Designing a minibinder for ribosomal protein L17

The target, bacterial 50S ribosomal protein L17: MRHKRNLSKLGRPTDQRVALVRNQVSKLFEHGYINTTLPRAKAVRSEAEKLITKARRGDLGSIRQCARKLPTKQSLRALLRNVAPALVDKNQGGYTQIAKIKYRRGDGALIVRLSLTDYGT

The starting binder, 89 residues long: PDPDIDFSKMSAEERLAYIRRDFKRIVSVVRAYARKGEPQKAQEYGINNFVLLMLDMMDTVKPEDAKEIRKLLRKLLRKLMRLIRRIMQ

The two are predicted to dock like this:
């Protein structure tokens, strides 16, 4: 990405963006869907699918990496209890789907629903 | 662990007993997958379910009980990892 960064030690743009994506991944796992802009949905999808693959690999190192990257214990619980087991016999990828909702009035941004396929409780 | 149980009401003794019981259940399922020649499923089930047990037991534990509960969980995790390592060889 060619975005310029504010290079202070605290609050660097890259760290803040990673945290925002991880918060949205947490909500995706906890609720099964999020509504957001298309570019954000794509970023969240990428990170969520990596974490799902690690949870399905199922070794302790992979689960520890999931725990490091998820801001709440509740989202890790949701990943391990609800998300990873529900994705029966999937190849890597295909865990999520994006559907258009509307264009936002002010700036025209496309708002989409990013959801987990086969998410059930 | 059973997601429908309210662990916040458990005494330390009840919590320790539950941990040992659920650990036995986890190990039983892990060994069953190993006997079926499914070692990857044994690892996935064992580790995911033990991490869930840790999360549920520590989420509502009273501060004065936390050290004792964590000590048992760490001991059982070591046992589980030894079993899984043998299965995955």
């Amino acid at each position: 990405m060619r975005h310029k960064r504010n290079l202070s030690k605290l609050g660097r743009p890259t760290d803040q963006r990673v945290a925002l994506v991880r918060n949205q991944v947490s909500k995706l796992f906890e609720h099964g869907y999020i509504n957001t802009t298309l570019p954000r949905a794509k970023a969240v999808r990428s990170e969520a699918e990596k974490l799902i693959t690690k949870a399905r690999r199922g070794d302790l190192g992979s689960i520890r990496q999931c725990a490091r990257k998820l801001p709440t214990k509740q989202s890790l619980r949701a990943l391990l209890r609800n998300v990873a087991p529900a994705l029966v016999d999937k190849n890597q990828g295909g865990y999520t789907q994006i559907a258009k909702i509307k264009y936002r009035r002010g700036d025209g941004a496309l708002i989409v629903r990013l959801s987990l396929t086969d998410y059930g409780t | 662990p059973d997601p429908d149980i309210d662990f916040s009401k458990m005494s330390a003794e009840e919590r320790l007993a539950y941990i040992r019981r659920d650990f036995k259940r986890i190990v039983s399922v892990v060994r069953a997958y190993a006997r079926k020649g499914e070692p990857q499923k044994a690892q996935e089930y064992g580790i995911n379910n033990f991490v869930l047990l840790m999360l549920d037991m520590m989420d509502t534990v009273k501060p004065e009980d936390a050290k004792e509960i964590r000590k048992l969980l760490r001991k059982l995790l070591r046992k589980l990892m030894r079993l899984i390592r043998r299965i995955m060889q």

The site on the target is mostly helical. It has a nonpolar patch including L60, I63, L76 and L80, a loop at G58 and D59, and positively charged borders formed by R56, R57, K73, R77 and R81. The binder meets it mainly with its second helix, laying I47, V51, L52 and L55 across the patch while its D56 and D59 form salt bridges with target arginines.

All structures and effects on binding here are a model's predictions, not measurements. Every edit is made in the binder, and each design is compared with the parent, the best design so far.

What happens with N48W? The binder's N48, in the second helix, only grazes target A55, G58, I63 and L80.

Prediction: The design ranks better and becomes the parent. Tryptophan hydrogen-bonds to the backbone of target A55 and lies against A55, I63, L80, A84 and P85. Its broad ring probably covers nonpolar surface that asparagine leaves open, outweighing a lost contact between binder I47 and target D59.

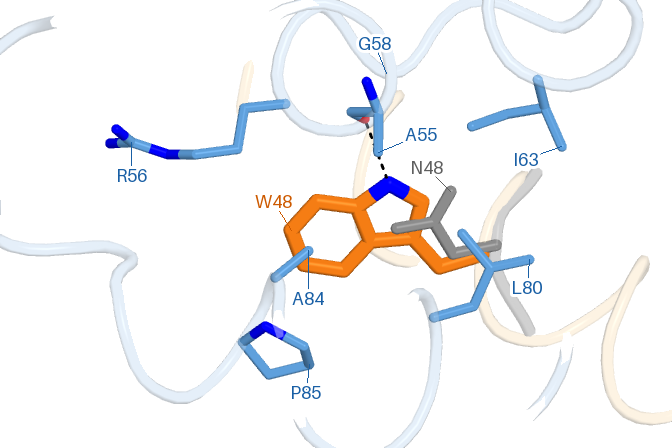
N48W near target A55, I63, L80, A84 and P85, with the old side chain gray, the new one orange and target residues blue. Throughout, dashed lines are the polar contacts of just the one model drawn; a bond that most other predictions lack is treated as absent in the text.

How does the same side chain fare one turn along, in V51W? Binder V51 rests against target I63 and L80.

Prediction: It ranks far worse, and the model cannot place the binder reliably. Valine already touches the patch, so there may be no room for a large ring.

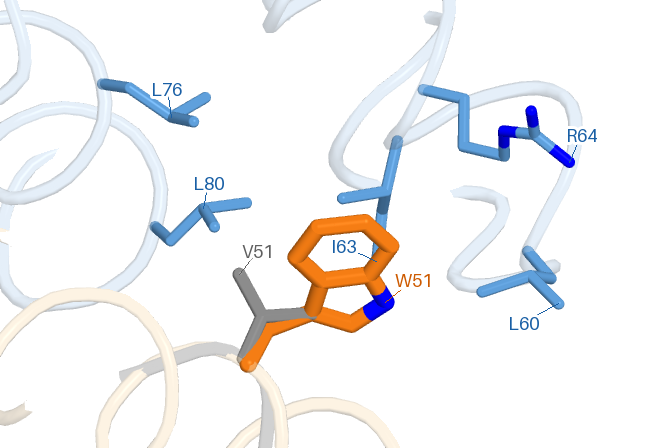
V51W with target L60, I63, L76 and L80.

What about L77K, in the third helix? The binder's leucine lightly touches target L60.

Prediction: This design is predicted to bind far worse. The lysine sits close to target R64, and repulsion between like charges is a likely cause. Binder P3 also loses target R81, and binder I47 loses target I63.

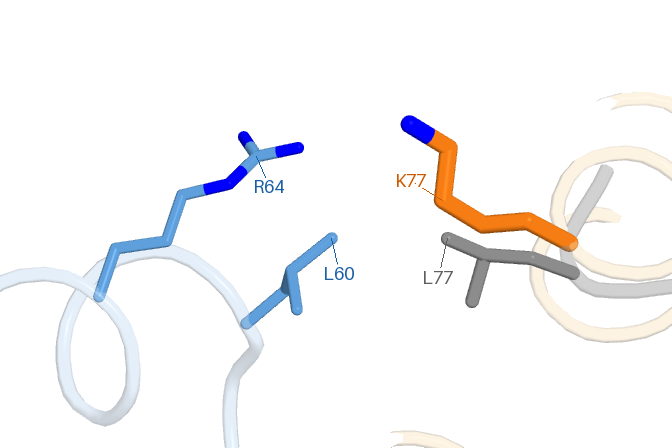
L77K with target L60 and R64.

How do Q43S and W48Y do together? In the second helix, binder Q43 hydrogen-bonds to the backbone of target R57 and touches G58 and D59, while W48 bonds to target A55 and covers the nonpolar surface nearby.

Prediction: The pair ranks far worse. Serine bonds to the backbone of target G58 instead. Tyrosine keeps tryptophan's contacts and adds a bond to the backbone of target R56. The contacts do not explain so large a drop, and neither edit can be singled out.

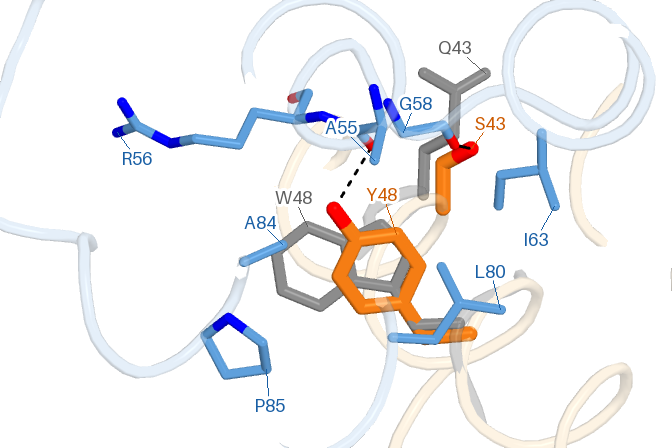
W48Y and Q43S with target A55, R56, G58, I63 and L80.

What does P3S do? This proline, in the binder's opening loop, leans on target R81.

Prediction: The design ranks worse. Serine makes no lasting contact with the target, and the salt bridge from binder D59 to target R77 disappears. Proline's rigid ring may help hold this end of the interface in place.

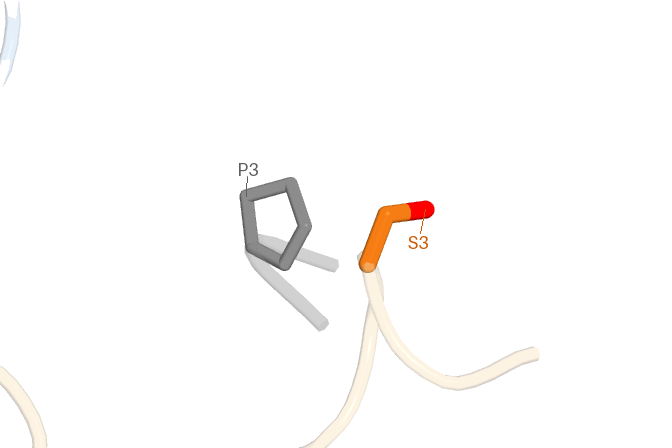
P3S, with the old binder laid onto the new pose and no target residue close enough to draw.

What follows from E44S with L55K? Both lie in the second helix, where E44 brushes target R56 and G58, and L55 nestles against target K73, L76 and R77.

Prediction: Binding is predicted to be far worse, with no dependable placement of the binder. A lysine between target K73 and R77 would plausibly be repelled, though the serine may contribute too.

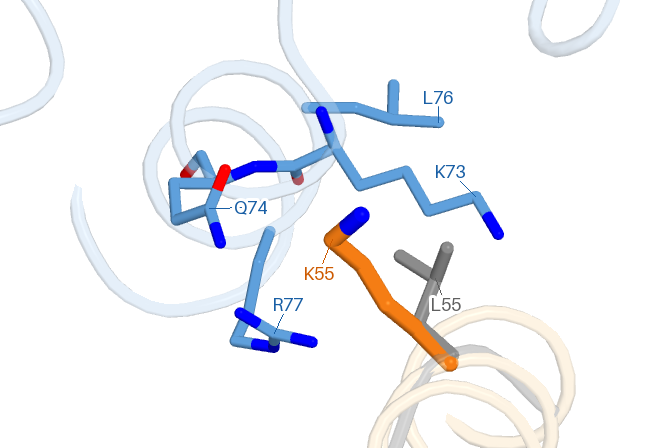
L55K laid onto the parent's pose, with target K73, L76 and R77.

And P1E with D59W? The binder's first residue just reaches target R81, and its D59, in the second helix, forms a salt bridge with target R77.

Prediction: The result ranks far worse, and its position on the target is uncertain. Trading a charge partner for a bulky ring is the likelier cause, but the two edits are not separated.

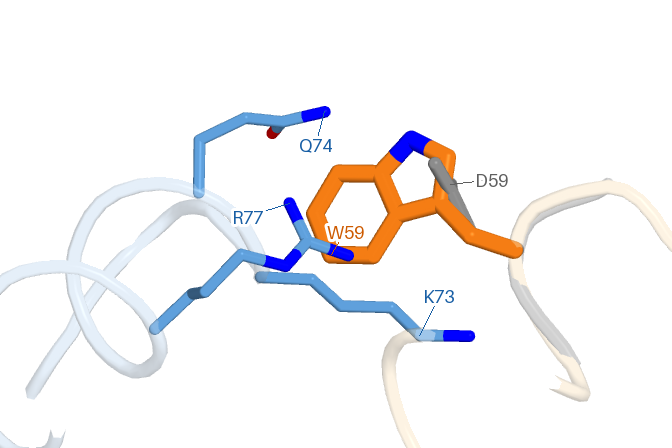
D59W laid onto the parent's pose, with target K73, Q74 and R77.

How does W48D fare on this arginine-rich target? The binder's tryptophan bonds to target A55 and also touches I63, L80, A84 and P85.

Prediction: It ranks far worse, and no convincing complex emerges. The immediate surroundings are nonpolar, so aspartate probably gives up the ring's coverage and brings a charge that is costly to bury.

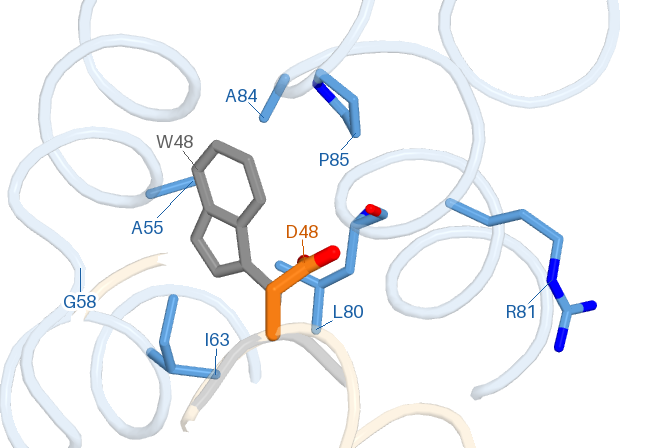
W48D laid onto the parent's pose, with target A55, I63, L80, A84 and P85.

What comes of Q43H with I47M? Binder Q43 holds the backbone of target R57, and I47, a turn further along, touches target G58, L60 and I63.

Prediction: Together they rank far worse. Both new residues touch only target G58, and binder Q40 loses its bond to target R57. A new salt bridge from binder K41 to target D89 apparently cannot make up for these losses.

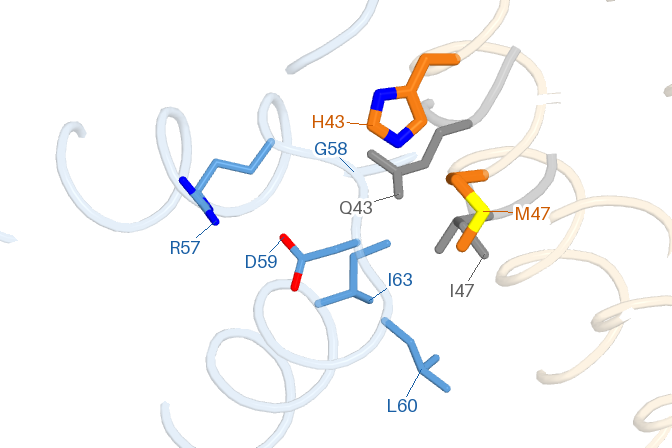
I47M and Q43H with target R57, G58, L60 and I63.

What about Q43Y with L55Q? Binder Q43 sits against target R57, G58 and D59, and L55 against target K73, L76 and R77.

Prediction: This design is expected to bind far worse, and the model finds no trustworthy arrangement. Both designs that put a polar residue at binder position 55 drop sharply, which suggests that leucine matters, although each carries another edit.

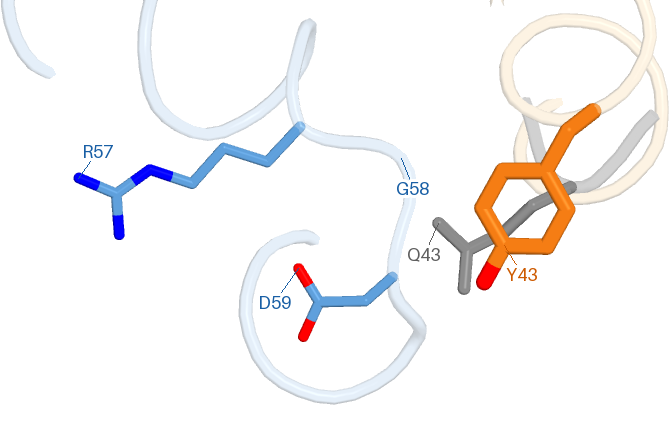
Q43Y with target R57, G58 and D59.

What happens with P3I, a nonpolar replacement for the binder proline that touches target R81?

Prediction: It ranks worse. Isoleucine only skims the arginine. Since polar and nonpolar replacements both fall short, proline's shape or stiffness may be what counts.

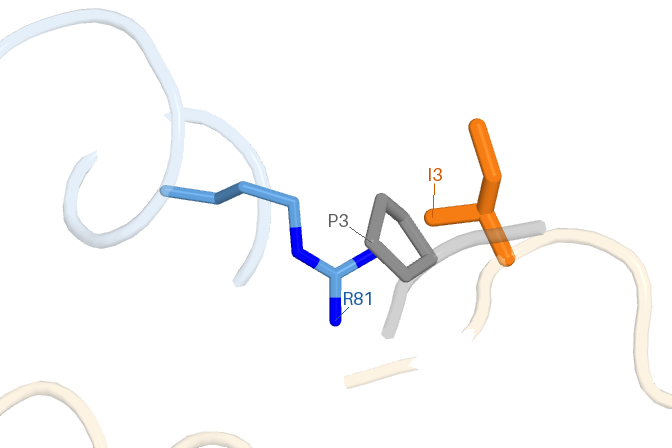
P3I with target R81.

How does I47T do? The binder's isoleucine lies against target G58, L60 and I63, where loop meets patch.

Prediction: The design ranks better and is the new parent. Threonine keeps contact with target G58 and L60 and gains a hydrogen bond to the G58 backbone. With both a hydroxyl and a methyl group, it seems suited to this partly polar boundary.

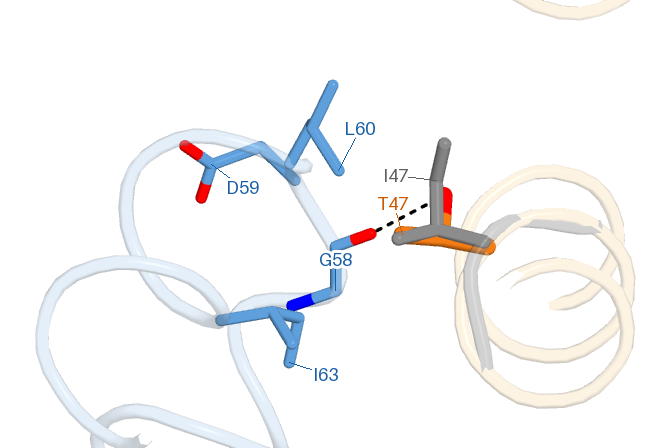
I47T with target G58, L60 and I63.

What does Q43L do on its own? The binder's glutamine bonds to the backbone of target R57 and touches G58 and D59.

Prediction: The ranking is about the same, so the parent stays. Leucine touches only target G58, which suggests the glutamine's hydrogen bond is dispensable in this parent.

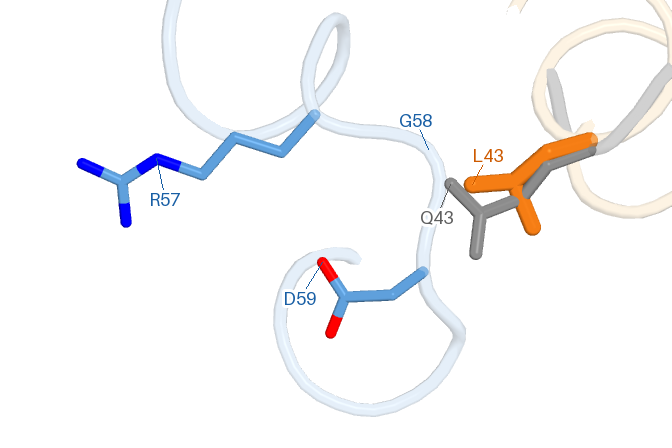
Q43L with target R57, G58 and D59.

What about K41R with E44Q, both in the second helix? Binder K41 has no steady partner on the target, and E44 makes only glancing contact with target R56, G58 and V88.

Prediction: The pair is predicted to bind better, and both edits pass into the parent. Arginine reaches target V88, and glutamine hydrogen-bonds to the backbone of target R56. Unlike glutamate, glutamine can donate a hydrogen bond to a backbone carbonyl, which may help, but the gain cannot be assigned to either edit alone.

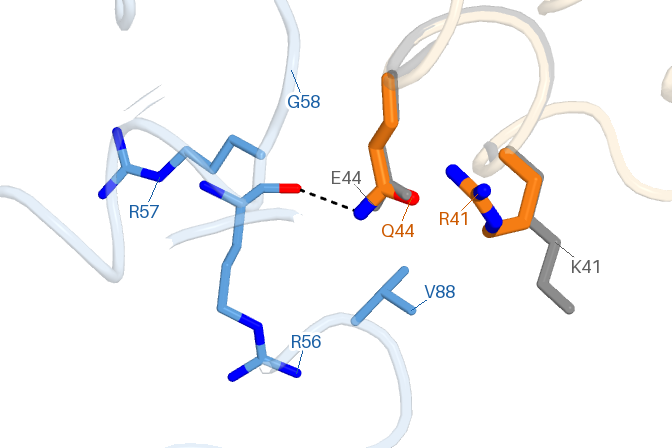
E44Q and K41R with target R56, R57, G58 and V88.

How does Q43H fare by itself? The parent's Q43 still bonds to target R57 and touches G58 and D59.

Prediction: It ranks about level and is not kept. Histidine bonds to the backbone of target G58 and stays against G58 and D59, while binder Q40 loses target R57 and W48 loses target L80. This points toward I47M as the trouble in the earlier pair, though the parent has since changed.

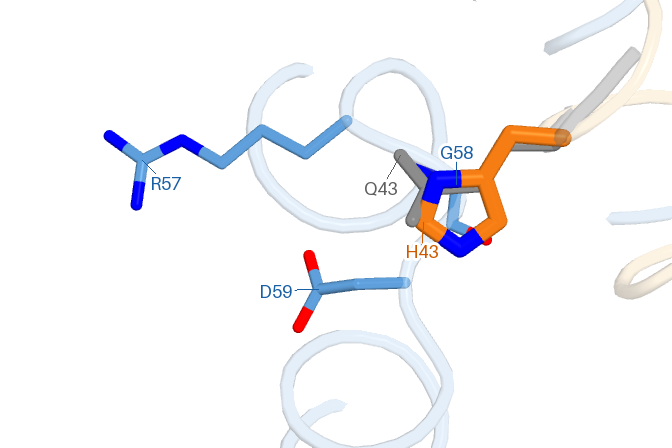
Q43H with target R57, G58 and D59.

What is the effect of P1Q? The proline at the binder's tip has only a faint contact with target R81.

Prediction: The ranking hardly moves, and the parent remains. Glutamine touches the arginine just as faintly, although binder P3 loses its own contact there. The tip seems to contribute little.

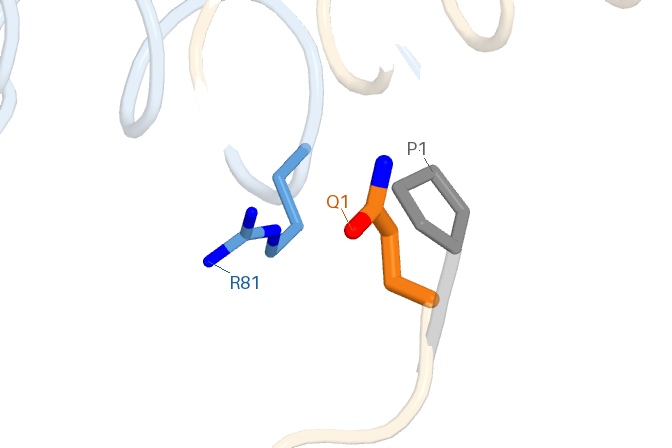
P1Q with target R81.

What happens with Q44K? The binder's glutamine hydrogen-bonds to the backbone of target R56.

Prediction: Predicted binding is about the same, and glutamine stays. Lysine keeps the bond and adds contact with target R57, so a hydrogen-bond donor may be enough here. Elsewhere, binder T47 gains target I63, while Q40 loses target R57 and W48 loses target L80.

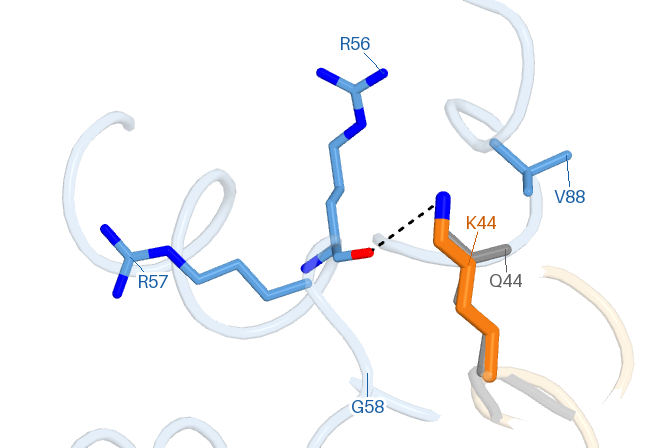
Q44K with target R56, R57, G58 and V88.

How about L77I? In this parent, the third-helix leucine rests against target L60.

Prediction: The design ranks alongside the parent and does not replace it. Isoleucine touches target L60 more lightly. Set beside L77K, this suggests that charge matters more here than exact shape.

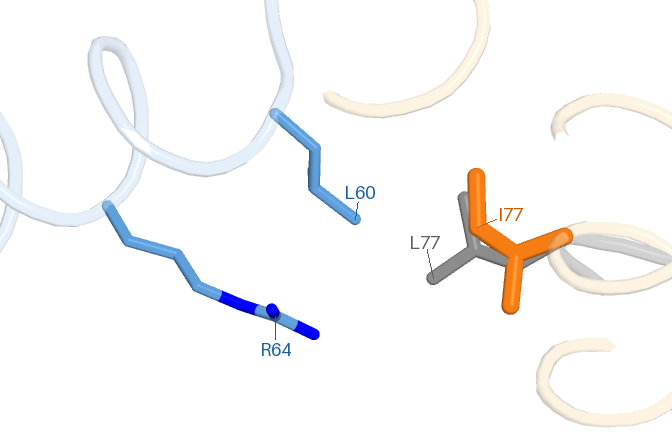
L77I with target L60 and R64.

What do Q40K and Q43R do together? Both of these second-helix glutamines hydrogen-bond to the backbone of target R57.

Prediction: They rank about the same, leaving the parent unchanged. Lysine has no steady target contact, while arginine keeps the bond and still touches target G58 and D59. This edge of the interface appears to tolerate added positive charge.

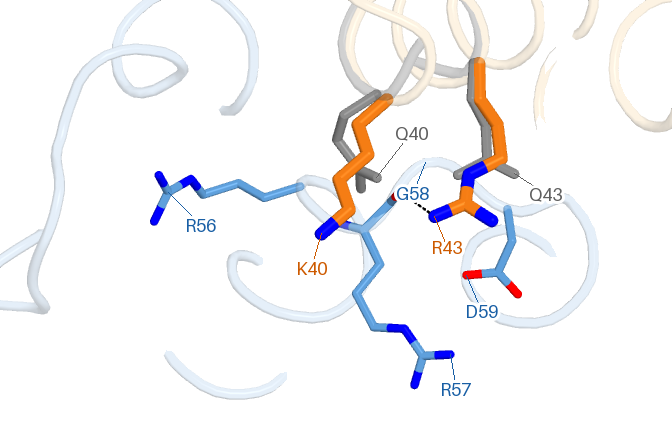
Q43R and Q40K with target R56, R57, G58 and D59.

The best design carries K41R, E44Q, I47T and N48W. It ranks far better than the start, and its interface is predicted with confidence.

Its sequence: PDPDIDFSKMSAEERLAYIRRDFKRIVSVVRAYARKGEPQRAQQYGTWNFVLLMLDMMDTVKPEDAKEIRKLLRKLLRKLMRLIRRIMQ

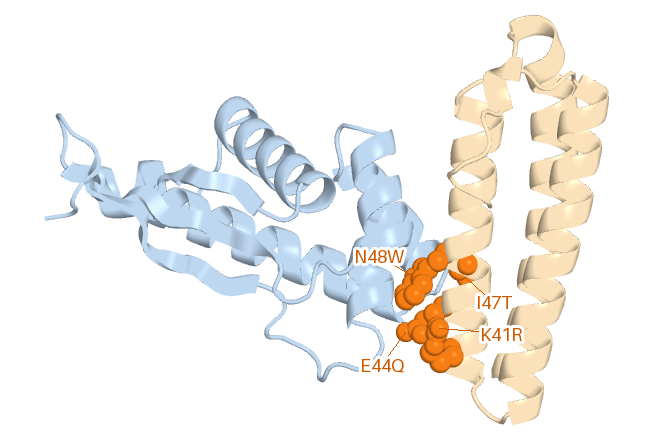
The final complex, with the target pale blue, the binder pale orange and the side chains that differ from the start as orange spheres.

For this target, the predictions favor a helix with nonpolar side chains fitted to the central patch. That means tryptophan at binder position 48, covering target A55, L80, A84 and P85, a compact valine at 51, and leucines at 52 and 55. Binder L77 and M81 meet target L60, and isoleucine also serves at 77.

Around this core, the predictions favor hydrogen bonds to the target's backbone: threonine at binder position 47 for target G58, and glutamine or lysine at 44 for target R56, with arginine at 41 reaching target V88. The best design keeps binder D56 and D59 opposite the target arginines R77 and R81, and proline is preferred at binder position 3. Positions 1, 40 and 43 appear more forgiving.

The changes to avoid in the binder are a bulky ring at 51, an acid at 48 and a positive charge at 77. On the weaker evidence of paired edits, it also seems best to avoid polar residues at 55, methionine at 47 and loss of the acid at 59.